# Side chains at the interface of a minibinder and an Ekhidna regulator

The target is the sensory transduction regulator from Ekhidna.

Target sequence: MNYRKFSQNFAKEIGGEFREYDDTQSVIIVPLKDGRFQTVTGHIVEHSGYKREVVHLKSKVCKLTYDIPYLDCLEASKEYPYTKFIVEDGFLKVEAINFLVNLKDKMVKEMILEIAQHADDWELKITGKDIH

Starting minibinder sequence: QKLTPEETAEFKRRAREAIEANAGSFDKALEEGVKELVFAGLTNQQIGVIIYDVYLQLHKEGKITKEEFEEATQPNSLRENIRKGRAEKAALS

Co-folded model of the target and the binder:
Amino acid sequence: MNYRKFSQNFAKEIGGEFREYDDTQSVIIVPLKDGRFQTVTGHIVEHSGYKREVVHLKSKVCKLTYDIPYLDCLEASKEYPYTKFIVEDGFLKVEAINFLVNLKDKMVKEMILEIAQHADDWELKITGKDIH
Amino acid sequence: QKLTPEETAEFKRRAREAIEANAGSFDKALEEGVKELVFAGLTNQQIGVIIYDVYLQLHKEGKITKEEFEEATQPNSLRENIRKGRAEKAALS
């Protein structure tokens, strides 16, 4: 699988947008309900420990602050088959990693949609900025 | 609803102009850039894409740091500034 081409095609399929992030990573802007959207950054890379290719996806939730509810995030991770919370570079993020050999295209699409929705749900929950 | 390439280029120029006019304050620059697009009637996704493109270009030109790019393009910052712009536009109606 070529992730850049896959993500270009998938972004078009879902009515979203494709952008470059850097030389190796791509961004999909994923449309969500009620005019919301979320960005998913991803690539295929060799996992250094297992020496096997993984699909590696991330989405920012919010900047780290003193009052991040880490216990709630840990409890929530039990409910999602693909995604987990991480802290990285001053952000709370959600991350999905799986071995490419185990994934069909449909599963990668599910991972992208899940991580986008999960990140958006928790950004809203943590920041409380859903104002109608 | 879809923007033409010419419209997209114009909205990028207007947003960048508003951002650069407020370069002394990161928060104000982003607020004004987003407001320009909200007042033009763009959808949330169109605003998100245009702000991403403008800030990526500013970063490539060395005018902002990677950290500033990441902060400007995070979902929370964009949503908050879109909400502010929409409230302000509604108050003028």

All structures and binding outcomes described here are computed predictions, not measurements.

## Helices 3 and 4 against the target's strands

The first candidate carries V49G in binder helix 3, where the valine rests against the target's Glu17 and Ile29. It ranks about level with the starting design, which remains the current lead. Glycine gives up that packing, but its backbone hydrogen-bonds to target Arg19, and binder Gln45 settles against target Ile29 and Pro31. These adjustments may offset the loss.

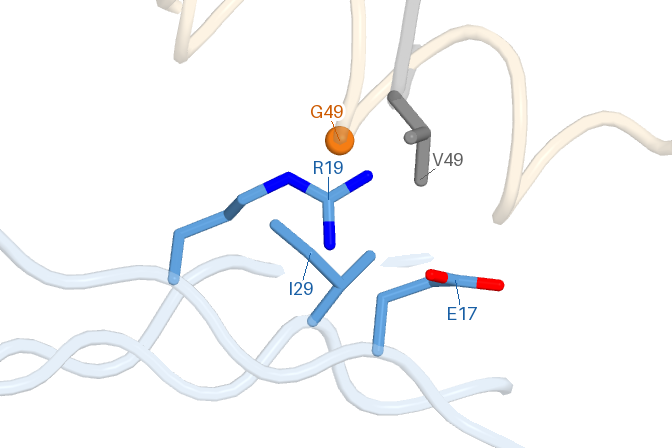
V49G beside target Glu17, Arg19 and Ile29, with the old side chain in gray, the new one in orange and target residues in blue. The close-ups each come from a single predicted structure, whose polar contacts are dashed; the discussion ignores those that don't recur across predictions.

Next, E71L is paired with E80R. Binder Glu71, in helix 4, forms a salt bridge with target Lys63, while Glu80, in helix 5, has no steady partner on the target. The candidate ranks worse. No reliable bound arrangement emerges, so the lost charge pair is only a possible cause, and neither mutation can be blamed alone.

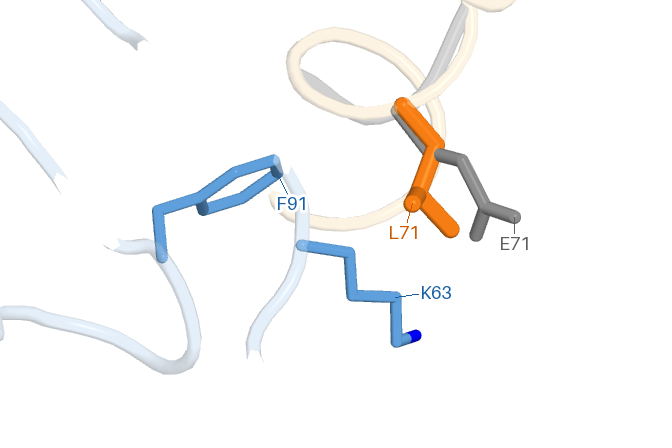
E71L with target Lys63 and Phe91.

D53Y replaces a helix 3 aspartate that lies against target Arg19 and forms a salt bridge with it. The ranking is far worse, and the binder cannot be placed with confidence. Tyrosine is bulky and neutral, which suggests that this site needs a compact, negative partner for the arginine.

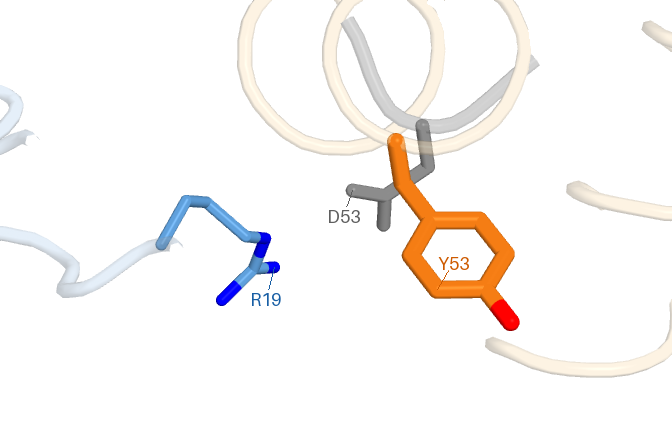
D53Y with target Arg19.

Earlier in helix 3, Q45F changes a glutamine that hydrogen-bonds to the backbone of target Gly15. This candidate ranks better and becomes the current lead. The ring lies across target Gly16, Glu17, Ile29, Pro31 and Phe37, and binder Tyr52 gains contact with target Ile29 and Thr39. Covering this largely nonpolar patch probably outweighs the loss of the glutamine's hydrogen bond and of the one from binder Asn44 to target Gly35.

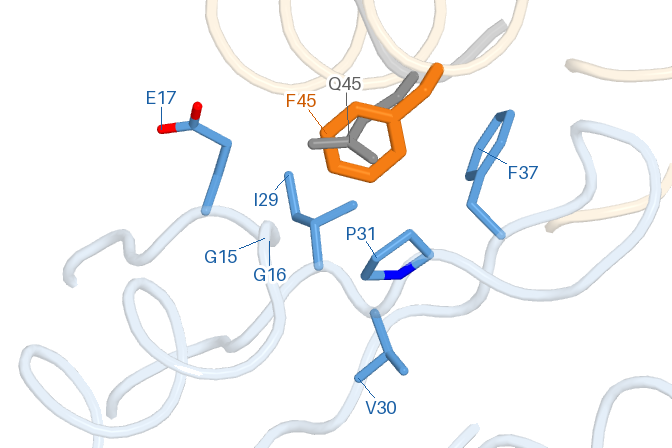
Q45F among target Gly15, Gly16, Glu17, Ile29, Pro31 and Phe37.

## Helix 4 and the adjoining loop

With Phe45 carried forward, Q74E alters a binder loop residue that touches target Lys63 and Phe91. The rank is essentially unchanged, and the mutation is not kept. Glutamate retains the Phe91 contact but forms no salt bridge with Lys63, so the added charge seems to bring little.

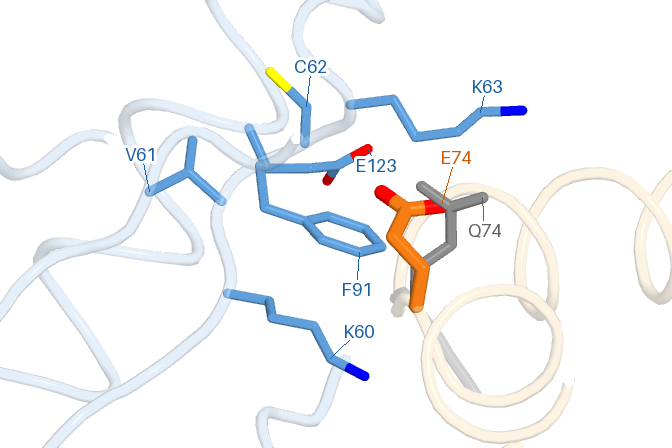
Q74E near target Lys60, Lys63 and Phe91.

F69D and Q74D come together. Binder Phe69, in helix 4, leans on target Tyr21, and binder Gln74 on target Lys63 and Phe91. The pair ranks worse than the current lead. Asp69 hydrogen-bonds to Tyr21 and Asp74 only grazes the target, while binder Glu70 loses its hydrogen bond to Tyr21 and its salt bridge to target Lys60. Disruption of this polar network may be the cost, though the two mutations are not separated here.

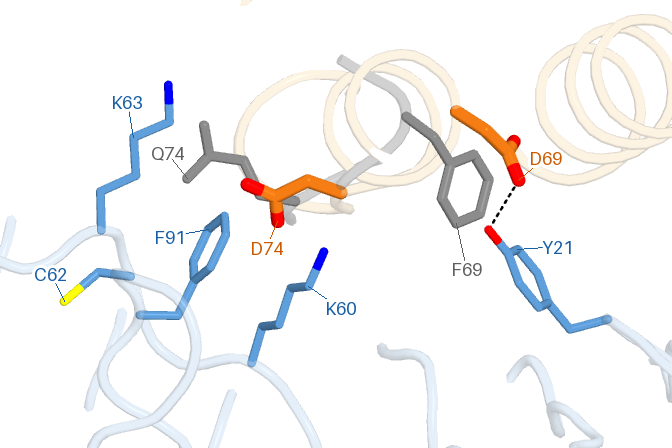
F69D and Q74D with target Tyr21, Lys60, Lys63 and Phe91.

## The surface from target Tyr21 to Phe37

Another candidate combines F45M with E70F. Binder Phe45 covers the patch around target Ile29, and binder Glu70 bonds to target Tyr21 and Lys60 while touching Phe91. The result is a worse rank. Methionine reaches only target Ile29 and Phe37, and Phe70 sits against Tyr21 and Lys60 without the glutamate's polar bonds. Either the reduced coverage or the missing bonds could be responsible.

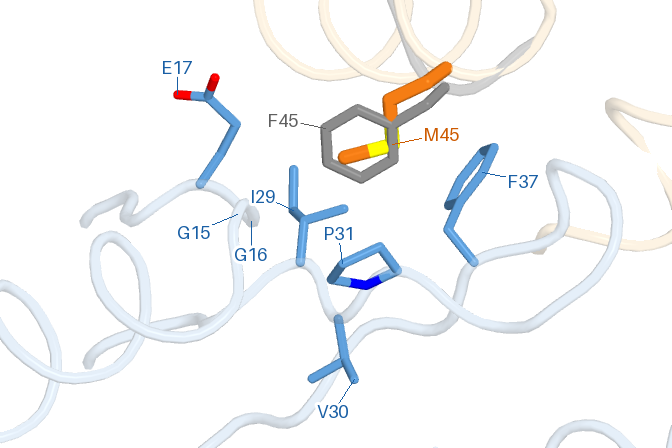
F45M with target Gly16, Glu17, Ile29, Pro31 and Phe37.

Y52F removes the hydroxyl from a helix 3 tyrosine that contacts target Val27, Ile29 and Thr39. It ranks better, so Phe52 joins Phe45 in the current lead. The ring keeps those neighbors and also meets target Arg19. The hydroxyl has no hydrogen bond to the target in the previous lead, so removing it plausibly avoids the cost of stripping water from an unpaired polar group.

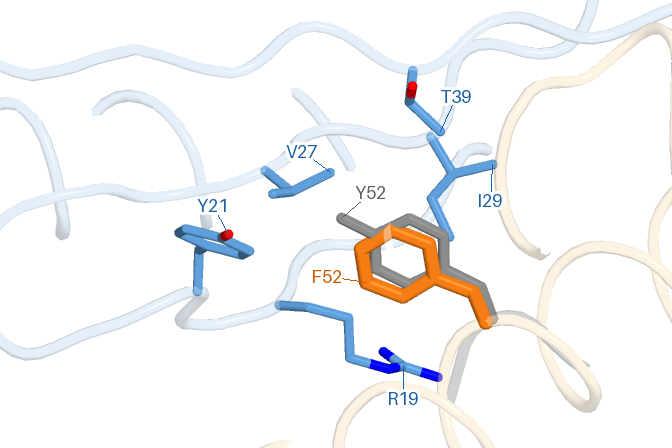
Y52F among target Arg19, Tyr21, Val27, Ile29 and Thr39.

N44I and T73W change two binder helices at once. Asn44, in helix 3, only brushes target Gly35 and Phe37, while Thr73, in helix 4, hydrogen-bonds to target Lys60. This combination ranks worse. Ile44 now rests on Phe37, and Trp73 meets target Tyr21 and Val27 while its backbone bonds to Lys60. These added contacts do not explain the decline.

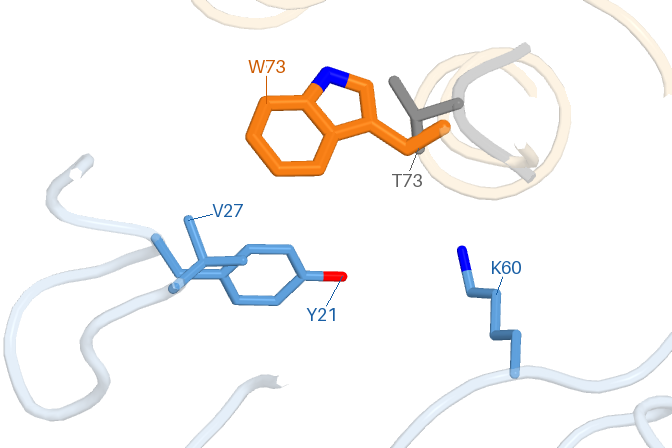
T73W with target Tyr21, Val27 and Lys60.

## The binder around target Phe37

Q74D returns, this time with L78I. In the current lead, Gln74 merely skims target Lys60, Cys62, Lys63 and Phe91, and Leu78 of binder helix 5 lies against target Phe37. The candidate ranks far better, and both mutations are carried forward.

Asp74 sits against Lys60 and Phe91, Ile78 stays on Phe37, and binder Pro75 now reaches that ring too. A closer fit around Phe37 may help, as may a negative charge near Lys60. Neither mutation is tested alone, however, and Q74D also appears in a pair that ranks worse.

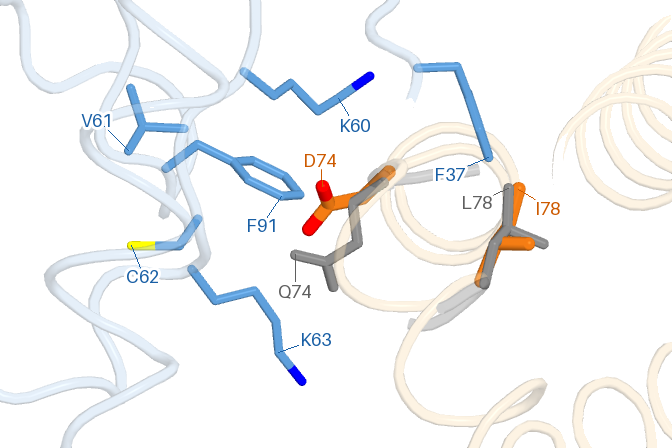
Q74D and L78I with target Phe37, Lys60, Lys63 and Phe91.

P75K replaces the proline at the start of binder helix 5, which nestles against target Phe37 and Gln38. It ranks far worse. The lysine hydrogen-bonds to both residues and forms salt bridges with target Asp120 and Glu123, but it also approaches the positive target Arg36. Binder Glu70, Asp74 and Asn76 each lose some packing. Charge repulsion and the loss of proline's rigidity may outweigh the new bonds.

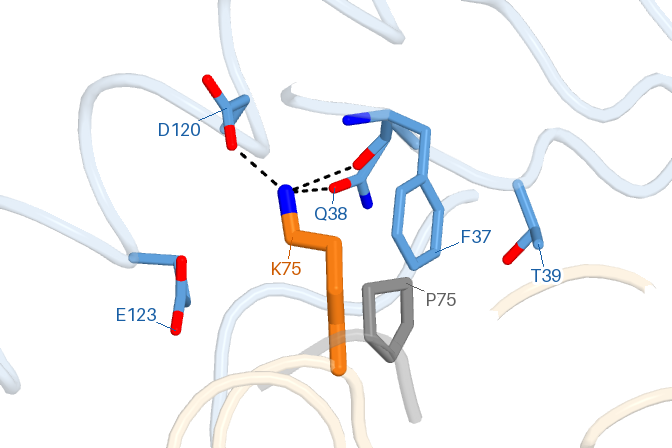
P75K with target Phe37, Gln38, Asp120 and Glu123.

F45I puts a branched side chain in place of the binder ring that spans target Gly16, Glu17, Ile29, Pro31 and Phe37. A worse rank follows. Isoleucine reaches only Pro31 and Phe37, suggesting that the position needs breadth as well as hydrophobicity.

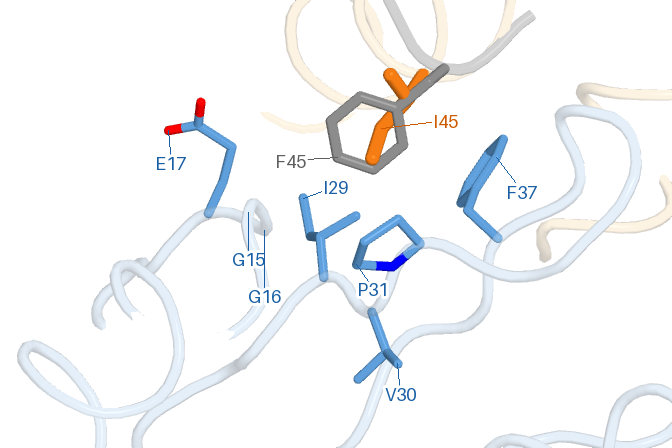
F45I among target Gly16, Glu17, Ile29, Pro31 and Phe37.

## The edge near target Tyr66 and the patch around Ile29

D74S and N76A shorten two binder side chains. Asp74 contacts target Lys60 and Phe91, while Asn76 hydrogen-bonds to target Tyr66 and touches Glu123 and Thr127. The candidate ranks about the same, and the current lead stays. Ser74 keeps only Lys60 and Ala76 only Glu123, so the lost contacts appear dispensable.

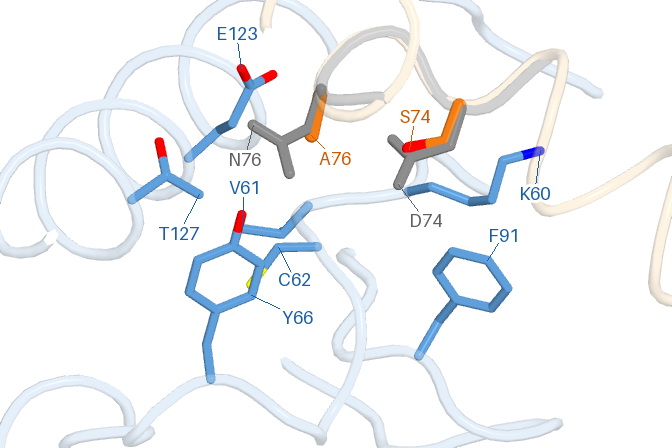
D74S and N76A with target Lys60, Tyr66, Phe91, Glu123 and Thr127.

F45D exchanges the binder ring over target Ile29, Pro31 and their neighbors for a short acid. This ranks far worse. Aspartate makes only glancing contact with target Gly35, and binder Val49 loses its hold on Ile29. A charged group is probably a poor match for a mostly nonpolar patch bordered by the target's own acidic Glu17.

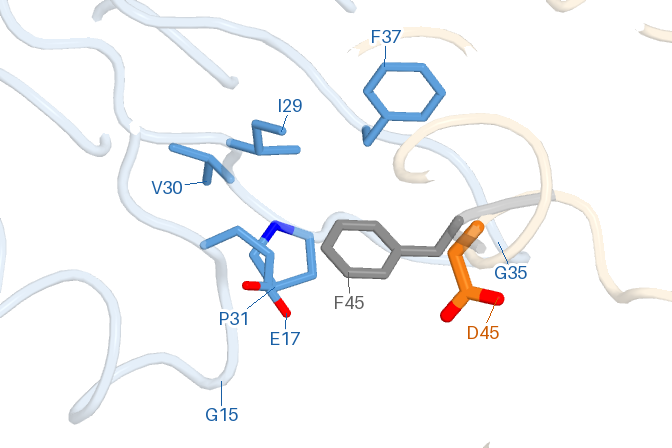
F45D with target Glu17, Ile29, Pro31, Gly35 and Phe37.

In helix 5, N76Y enlarges the asparagine that meets target Tyr66, Glu123 and Thr127. The ranking hardly moves, and the asparagine is retained. Tyrosine preserves the hydrogen bond to Tyr66 and adds packing against it, while binder Glu71 loses packing on target Lys63. Position 76 seems to accept a large side chain without a net gain.

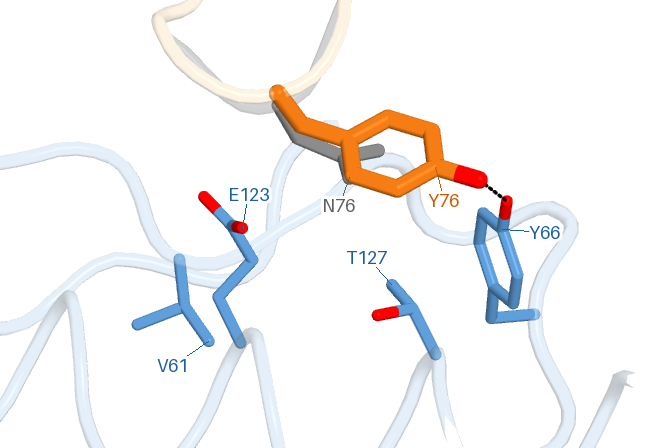
N76Y with target Val61, Tyr66, Glu123 and Thr127.

T73W and D74Y place two aromatics side by side. Binder Thr73 scarcely reaches target Thr39 and Lys60, and binder Asp74 rests on target Lys60 and Phe91. The pair ranks about level with the current lead and is not adopted. Trp73 spreads over target Arg19, Tyr21, Val27, Ile29 and Thr39, and Tyr74 over target Lys60, Val61, Cys62 and Phe91. Binder Phe52, however, loses contact with Arg19 and Val27, so the tryptophan may largely be taking over surface that is already covered.

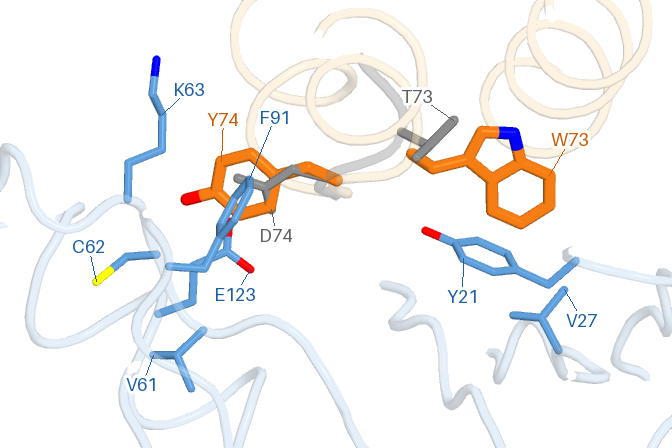
T73W and D74Y with target Tyr21, Val27, Val61, Cys62 and Phe91.

## The whole interface

The best design overall carries Q45F, Y52F, Q74D and L78I. It ranks far better than the start, and its interface is predicted with confidence.

Final sequence: QKLTPEETAEFKRRAREAIEANAGSFDKALEEGVKELVFAGLTNFQIGVIIFDVYLQLHKEGKITKEEFEEATDPNSIRENIRKGRAEKAALS

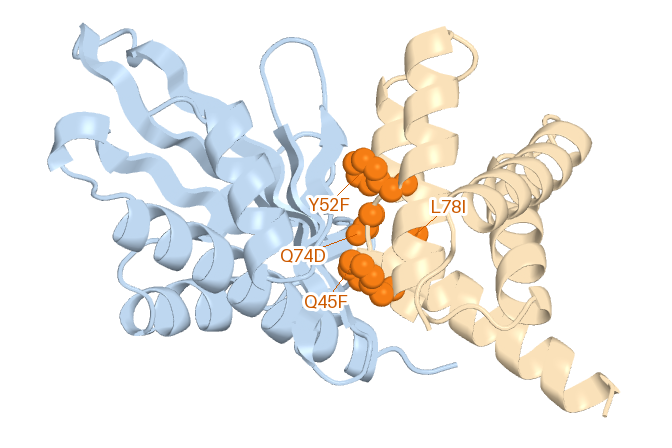
The final complex, with the target in pale blue, the binder in pale orange and the side chains that differ from the start as orange spheres.

In binder helix 3, the predictions favor a broad aromatic ring at 45 over target Ile29, Pro31 and Phe37, phenylalanine rather than tyrosine at 52, and aspartate at 53 facing target Arg19. They also favor proline at binder position 75, against target Phe37 and Gln38. Single mutations support each of these preferences.

Paired mutations give less certain support to binder Phe69 on target Tyr21, binder Glu70 and Glu71 opposite target Lys60 and Lys63, and the binder's combination of Asp74 with Ile78. Binder positions 74 and 76 accept both small and large side chains, and 49 tolerates glycine. Binder Arg79 forms modelled salt bridges with target Asp120 and Glu123 but is never varied.

The predictions disfavor smaller side chains at binder position 45, especially an acid, along with tyrosine at 53 and lysine at 75. Extra bulk at 73 shows no benefit in either pair tried, so added contacts alone are a poor guide to predicted binding on this target.